Engineer: The target is a NIPSNAP domain-containing protein, and the site spans helices, strands and neighboring loops. The binder is an antibody Fv.

Target sequence: MIHQLRIYEIFEHNKSAFHARFRDHAQRIMRKYGFEIVSMWEANSSQRTEFVYLLTWPDEVTKNAAWAKFMADEEWKEIKRVTSAEHGDLVGSIEDRVLVPTDYSPAFPGSS

Starting design: VH: EVTLKESGPALVKPTQTLTLTCTFSGFSLSTSDMGFGWIRQPPGKALEWLANIYWDDEKEYNPSLKNRLTISKDTSKNQVVLTMTNMDPVDTATYYCARLLWASFPVWGQGTMVTVSS VL: DIQMTQSPSSLSASVGDRVTITCLASEDISSPLAWYQQKPGKAPKLLIYAASHLQSGVPSRFSGSGSGTDYTLTISSLQPEDFATYYCQQGNLNIFTFGGGTKVEIK

Folding the sequences together gives this model.
């Protein structure tokens, strides 16, 4: 089992459009390809607003295959095109980290 | 420890609506890694998937049964509910609820037998 | 819809035998394939998830392999408690499908 930490730069002027897109479309389409989101947060630093989410995967091969299929999804590509045309770019920089749980880490609720 | 228990009528007449309840314990529904499914098995036959529901209320249905099925959840009662309309004797089966993770069912209820006869 | 063709539908084997069960998907699936064991009158039990990962508490004589359309469950040395029916299952594209089952019987 591995985790994947995603940190998106988002923008105060259009973050409501970002959240609507993620809430109403991205989650649903991700699930089609076996994504399991542990939790999602908004974070603020002195310099930017961030959207942070944590994924869980059985392994990195499964993660890579799922991401390739999600990024190729025609509905998702169309949603990104339409929302970008209406609101401008909703996501800036992206940080991505694969995390391996330590043996003393508490289990997440429902993982067994 | 996660546990699941199905409840509902053992006998249903043809054309009636079946309502099944899955009660779960050992966790609370979270935003992201919790899902539940319903699966049935006619006596002596293979498993057949019916429906899934996720924490964020997204739902998936077997396409051949989609117009007869409704899945819902009540997080205040730790329950998932399946409704199946227009029951027929061919729907006689053991009905299971199960926890869903990574497109697999790691935890199952004991099942409840539902007989459809006039 | 993705169909899962499981073979054989039944087999007879002796304790200590190596048993192989196959599952063929009608189209490429992206490794969320699972294997279940079911004994009479009991709920199914997950053995293998994501094609090759052993579920916690499942004996190491069980193994899964495959990718794309072809998947295999292997029992390296059959034990008395392994006489059961086995099912494969996929969950791609919001549609979940079980194979028809393989009954493993004592020879």
């Amino acid at each position: 089992m591995i985790h994947q930490l995603r940190i998106y730069e988002i923008f105060e002027h259009n973050k409501s459009a970002f959240h609507a897109r993620f809430r109403d479309h991205a989650q649903r389409i991700m699930r089609k390809y076996g994504f399991e989101i542990v939790s999602m947060w908004e974070a603020n630093s002195s310099q930017r607003t961030e959207f942070v989410y944590l994924l869980t995967w059985p392994d990195e091969v499964t993660k890579n295959a799922a991401w390739a299929k999600f990024m190729a999804d025609e509905e998702w590509k169309e949603i990104k095109r339409v929302t970008s045309a209406e609101h401008g770019d909703l996501v800036g920089s992206i940080e991505d980290r694969v995390l391996v749980p330590t043996d003393y880490s508490p289990a997440f609720p429902g993982s067994s | 420890e996660v546990t699941l228990k199905e409840s509902g009528p053992a006998l249903v007449k043809p054309t009636q609506t079946l309502t099944l309840t899955c009660t779960f314990s050992g966790f609370s529904l979270s935003t992201s890694d919790m899902g539940f499914g319903w699966i049935r098995q006619p006596p002596g036959k293979a498993l057949e998937w019916l429906a899934n529901i996720y924490w964020d209320d997204e739902k998936e249905y077997n396409p051949s049964l989609k117009n007869r099925l409704t899945i819902s959840k009540d997080t205040s009662k730790n329950q998932v509910v399946l409704t199946m309309t227009n029951m027929d004797p061919v729907d006689t089966a053991t009905y299971y609820c199960a926890r869903l993770l990574w497109a697999s069912f790691p935890v199952w209820g004991q099942g409840t037998m539902v007989t459809v006869s006039s | 819809d993705i169909q899962m063709t499981q073979s054989p539908s039944s087999l007879s084997a002796s304790v200590g035998d190596r048993v192989t069960i196959t599952c063929l998907a009608s189209e490429d699936i992206s490794s969320p394939l699972a294997w279940y064991q079911q004994k009479p009158g009991k709920a199914p039990k997950l053995l293998i998830y994501a094609a090759s990962h052993l579920q916690s508490g499942v004996p190491s004589r069980f193994s899964g392999s495959g990718s794309g359309t072809d998947y295999t469950l292997t029992i390296s040395s059959l034990q008395p408690e392994d006489f059961a029916t086995y099912y494969c299952q996929q969950g791609n594209l919001n549609i979940f499908t079980f194979g028809g089952g393989t009954k493993v019987e004592i020879k």

Analyst: Every outcome here is a prediction drawn from a modeled interface, so neither structures nor binding are measured. Numbering is sequential along each chain. Binder residues carry VH or VL, and the rest belong to the target. Each mutant is made from and compared with the baseline, the best design so far.

Engineer: What does VH D33N + VL N92F do, in CDR-H1 and CDR-L3?

Analyst: The pair is predicted to be beneficial and becomes the baseline. Both old side chains only graze the target. VH N33 hydrogen-bonds to the backbone of I37 and rests against V38, while VL F92 lies against Y33 and K69. An amide can donate a hydrogen bond where aspartate cannot, and a phenyl ring suits a tyrosine and the hydrocarbon stem of a lysine. Either edit could account for the gain.

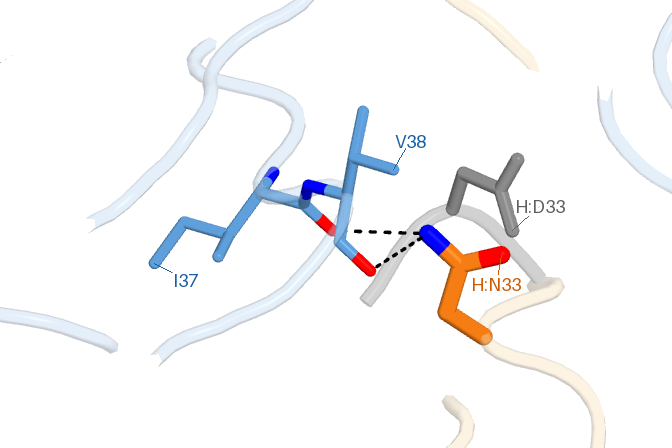
VH D33N is shown near target I37 and V38, with the old binder laid onto the new pose, the old side chain gray, the new one orange and target residues blue. Here and below, any dashes link polar atoms that lie close in one sampled model; the text goes by what most predictions agree on, which may be fewer bonds.

Engineer: How about VH W55Y, in CDR-H2?

Analyst: It is predicted to be neutral, so the baseline stays. The tryptophan leans on M40, whereas the tyrosine hydrogen-bonds to Q27, and VH W102 gains a backbone hydrogen bond to E36. The polar gains may roughly offset the lost nonpolar contact.

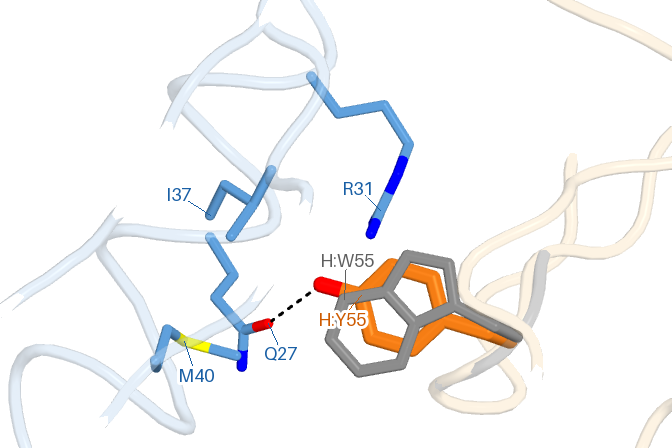
VH W55Y is shown with target Q27, R31, I37 and M40.

Engineer: And VH E58D, in the same loop?

Analyst: The predicted effect is neutral, and the edit is not kept. The glutamate lies against R31, and the shorter aspartate forms a salt bridge with it. The backbone bond from VH W102 to E36 appears here too, but VL L93 loses its packing against K32. A salt bridge from this position does not seem to guarantee a gain.

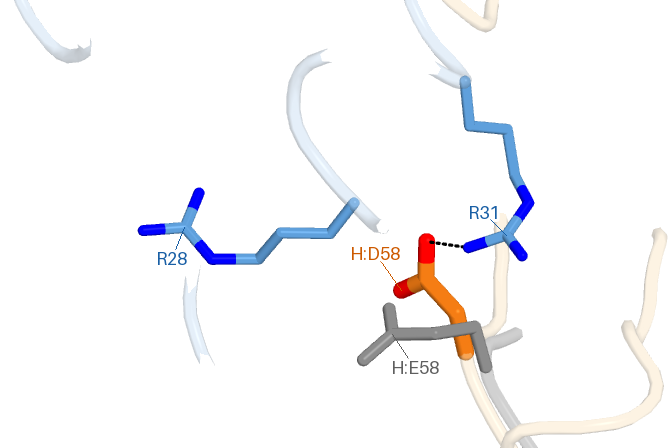
VH E58D is shown beside target R28 and R31.

Engineer: What happens with VL H53N, in CDR-L2?

Analyst: This edit is predicted to strengthen binding and joins the baseline. The histidine touches P58 and hydrogen-bonds to D59, while the smaller asparagine keeps only the hydrogen bond. That alone does not explain the result. Across the interface, VH E58 gains contact with R28 and a salt bridge to R31, so the benefit may come from how the whole Fv settles.

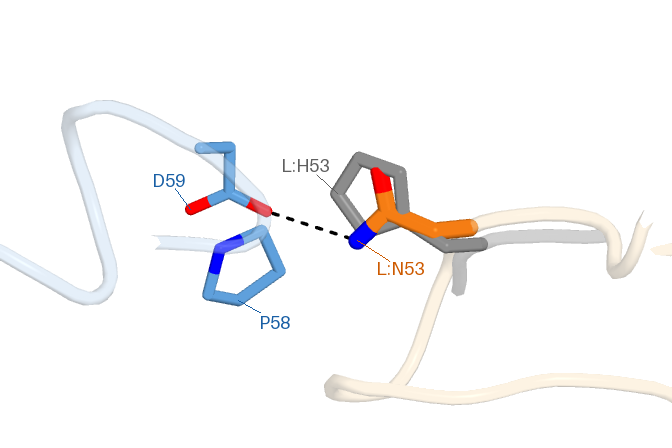
VL H53N is shown beside target P58 and D59.

Engineer: How does VH Y54W + VH W102M fare, in CDR-H2 and CDR-H3?

Analyst: The predicted effect is strongly negative, and the baseline stands. Either ring at VH 54 rests on R31. VH W102 nestles among M1, E36, T56, W57 and P58 and hydrogen-bonds to the T56 backbone. Methionine reaches most of these and makes a backbone bond to E36, but loses the E36 packing and the bond to T56.

Elsewhere, VL N94 gains a bond to the R31 backbone, while VH W55 leaves M40, VH L101 leaves E36 and VH E58 loses its salt bridge. The missing indole at VH 102 is a plausible cause, though this mutant cannot separate the edits.

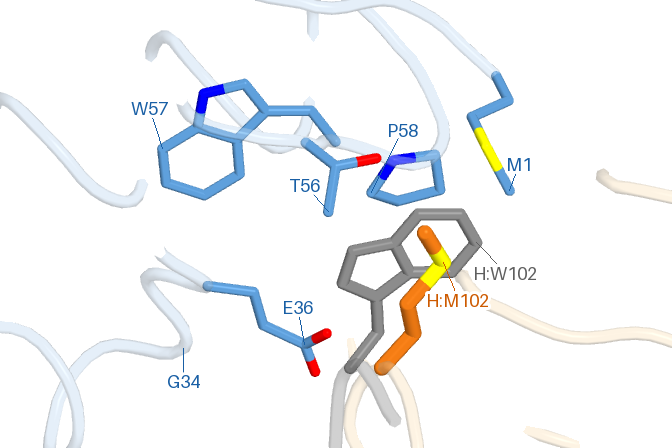
VH W102M is shown among target M1, G34, E36, T56, W57 and P58.

Engineer: What about VH D56Q + VH W102Q, in those same loops?

Analyst: Binding is predicted to weaken sharply, so neither edit is kept. In the baseline, VH D56 forms a salt bridge with R31. The glutamines remove both that negative charge and the broad ring at VH 102. The mutant has no reliable modeled placement, so its contacts are unknown.

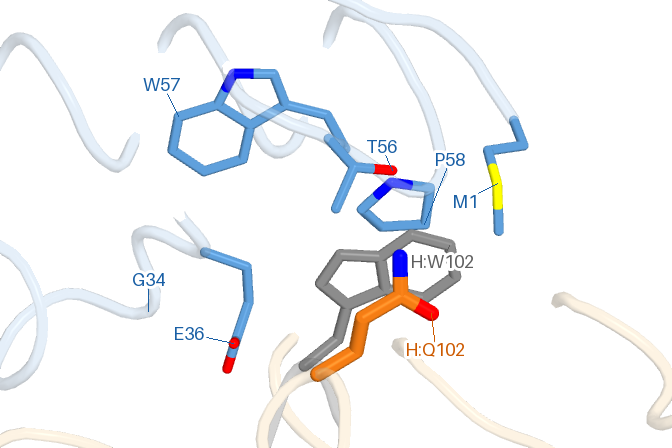
VH W102Q is shown with target M1, G34, E36, T56, W57 and P58.

Engineer: And VH W102R alone?

Analyst: It is predicted to be highly deleterious, and tryptophan stays. The pose is again too uncertain to describe, but this edit isolates the position. Along with the methionine and glutamine mutants, it suggests that a flexible chain, polar or not, cannot replace a flat indole that both covers this patch and bonds to T56.

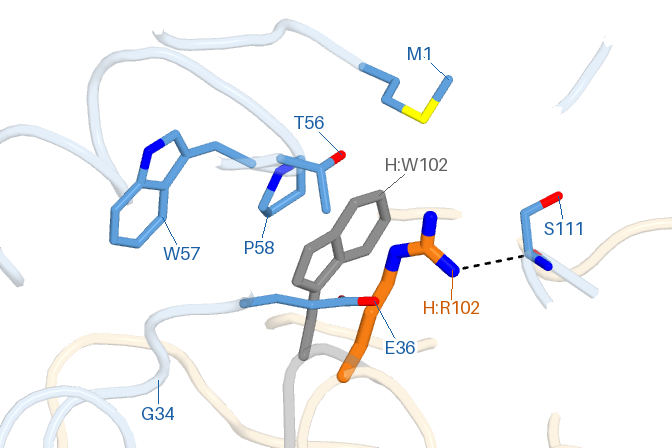
VH W102R is shown with target M1, G34, E36, T56, W57, P58 and S111.

Engineer: What does VH D56Y do, in CDR-H2?

Analyst: Its predicted effect is negative, leaving the baseline unchanged. The aspartate's salt bridge to R31 becomes a hydrogen bond from tyrosine, and VH E58 loses its hold on R31 as well. A new bond from VL N94 to the K32 backbone apparently does not compensate. The arginine seems to prefer a charged partner here.

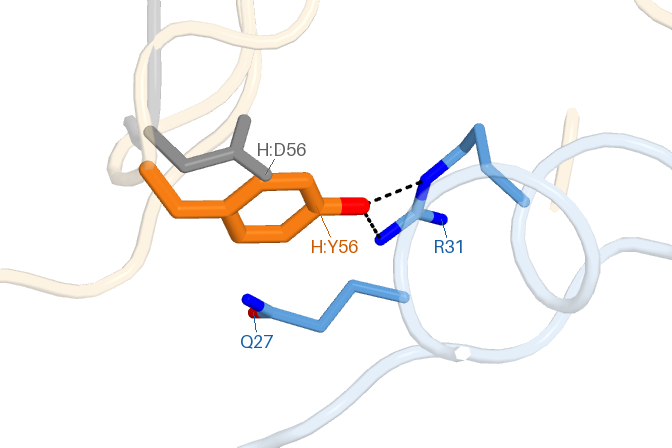
VH D56Y is shown near target Q27 and R31.

Engineer: How about VL S30R, in CDR-L1?

Analyst: That is predicted to weaken binding and is set aside. The serine hydrogen-bonds to K69. Arginine still touches that lysine, but gives up the bond and brings a like charge close, so repulsion probably contributes.

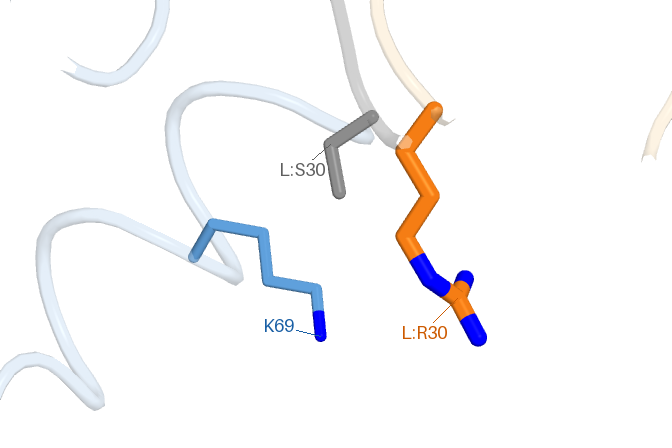
VL S30R is shown beside target K69.

Engineer: What happens with VH Y54L + VH D56I, both in CDR-H2?

Analyst: The pair is predicted to be deleterious, and the baseline holds. Leucine lies against R31 as the tyrosine does, but isoleucine only brushes Q27 and R31. The salt bridges from VH 56 and VH 58 disappear. Lost charge pairing would fit VH D56Y too, although a cost from the leucine cannot be excluded.

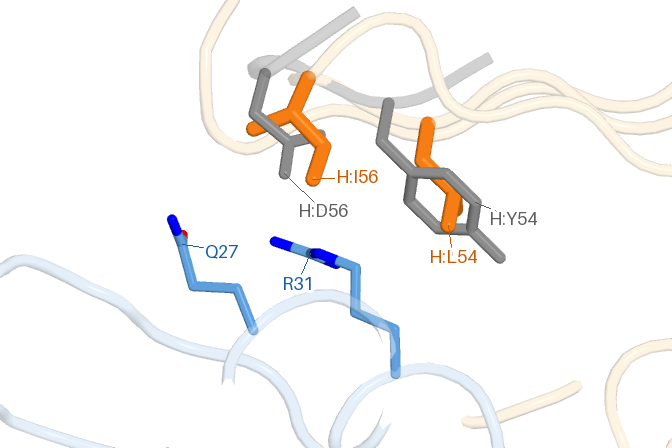
VH Y54L + VH D56I is shown with target Q27 and R31.

Engineer: And VL S30W + VL N53Y, in CDR-L1 and CDR-L2?

Analyst: Together they are predicted to weaken binding greatly, so both are dropped. Bulky rings replace the small side chains that hydrogen-bond to K69 and D59. Crowding is possible, but without a trustworthy pose there are no new contacts to explain the loss or assign it to either edit.

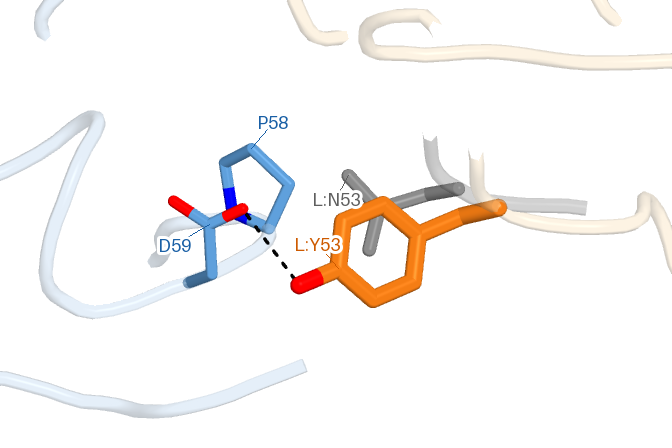
VL N53Y is shown near target P58 and D59.

Engineer: How does VH N33R + VH W55Y fare, in CDR-H1 and CDR-H2?

Analyst: The predicted effect is negative, and the baseline stays. VH N33 sits against V38, whereas arginine merely skims the stretch from I37 to M40. VH Y55 again trades M40 for a bond to Q27, and VH E58 loses its salt bridge. Since VH W55Y alone is neutral on an earlier baseline, the long arginine is the likelier cause.

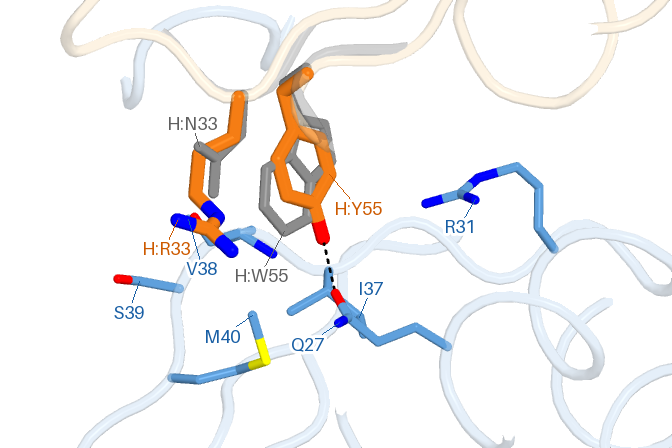
VH N33R + VH W55Y is shown with target Q27, R31, I37, V38, S39 and M40.

Engineer: What about VL S31L + VL P32L, in CDR-L1?

Analyst: This pair is predicted to strengthen binding greatly and becomes the baseline. Neither the serine nor the proline has a consistent contact with the target. Now VL L31 meets V61, and VL L32 lies over Y33 and G34. VL D28 also gains a salt bridge to K69, and VH F27 reaches G110. The leucines probably bury nonpolar surface, and removing proline may let the loop adjust, but their separate shares are unknown.

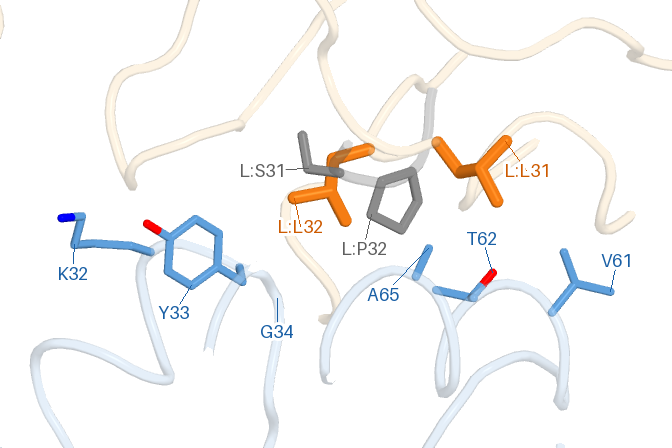
VL S31L + VL P32L is shown with target K32, Y33, G34, V61, T62 and A65.

Engineer: What does VH E58W + VL L93W do, in CDR-H2 and CDR-L3?

Analyst: It is predicted to be deleterious and is not carried forward. VH W58 still touches R28 and R31 but cannot form the salt bridge. VL W93 keeps the leucine's contacts with K32 and Y33, including the backbone-to-backbone bond to K32. VL N94 gains contact with K32, while VH F27 leaves G110. Losing the acid may matter, since aspartate is tolerated at VH 58, but so may the added bulk at either position.

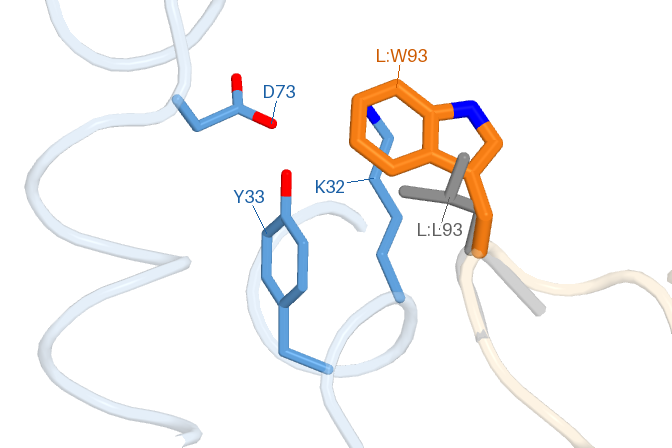
VL L93W is shown near target K32, Y33 and D73.

Engineer: And VL S30P, in CDR-L1?

Analyst: Its predicted effect is negative, so serine stays. Both residues rest against K69, which leaves the result unexplained locally. Farther away, VH F27 leaves G110 and VH E58 loses its packing against R28 and R31, though VL N94 gains contact with K32. Proline may constrain the loop and shift the Fv.

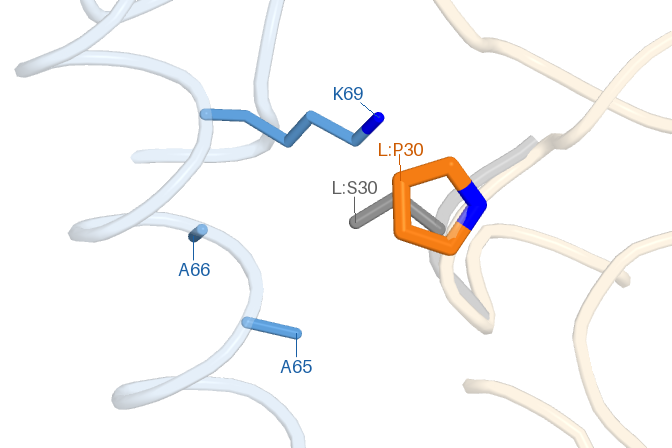
VL S30P is shown with target A65, A66 and K69.

Engineer: Which design ranks highest overall?

Analyst: The one carrying VH D33N + VL S31L + VL P32L + VL H53N + VL N92F. Relative to the start, the predicted effect is strongly positive, and its interface is modeled with confidence.

Its sequence: VH: EVTLKESGPALVKPTQTLTLTCTFSGFSLSTSNMGFGWIRQPPGKALEWLANIYWDDEKEYNPSLKNRLTISKDTSKNQVVLTMTNMDPVDTATYYCARLLWASFPVWGQGTMVTVSS VL: DIQMTQSPSSLSASVGDRVTITCLASEDISLLLAWYQQKPGKAPKLLIYAASNLQSGVPSRFSGSGSGTDYTLTISSLQPEDFATYYCQQGFLNIFTFGGGTKVEIK

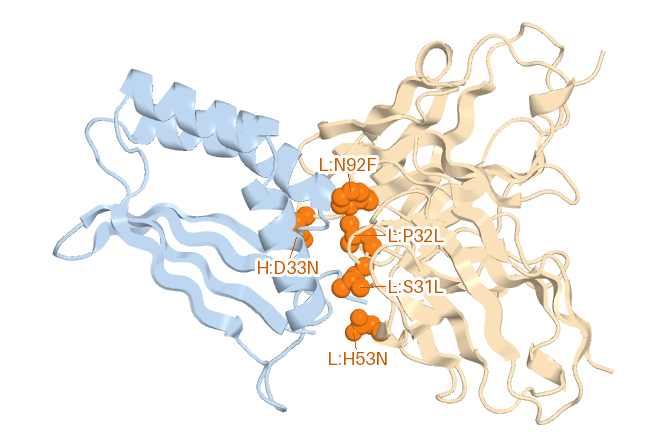
The whole final complex is shown with the target pale blue, the binder pale orange and the side chains that differ from the start as orange spheres.

Engineer: So what does this target want from a binder?

Analyst: The predictions favor tryptophan at VH 102, against M1, E36 and T56 through P58, and acids at VH 56 and VH 58 facing R31. They favor leucines at VL 31 and VL 32 against V61, Y33 and G34, and phenylalanine at VL 92 near Y33 together with asparagine at VH 33 by the I37 backbone, with each pair supported only as a pair. Small polar residues suit VL 30 beside K69 and VL 53 beside D59, while VH 55 accepts tryptophan or tyrosine.

They disfavor replacing the VH 102 indole, removing the acids near R31, and putting arginine or proline at VL 30. Large rings at VL 30 and VL 53 together also fare poorly, as probably does arginine at VH 33.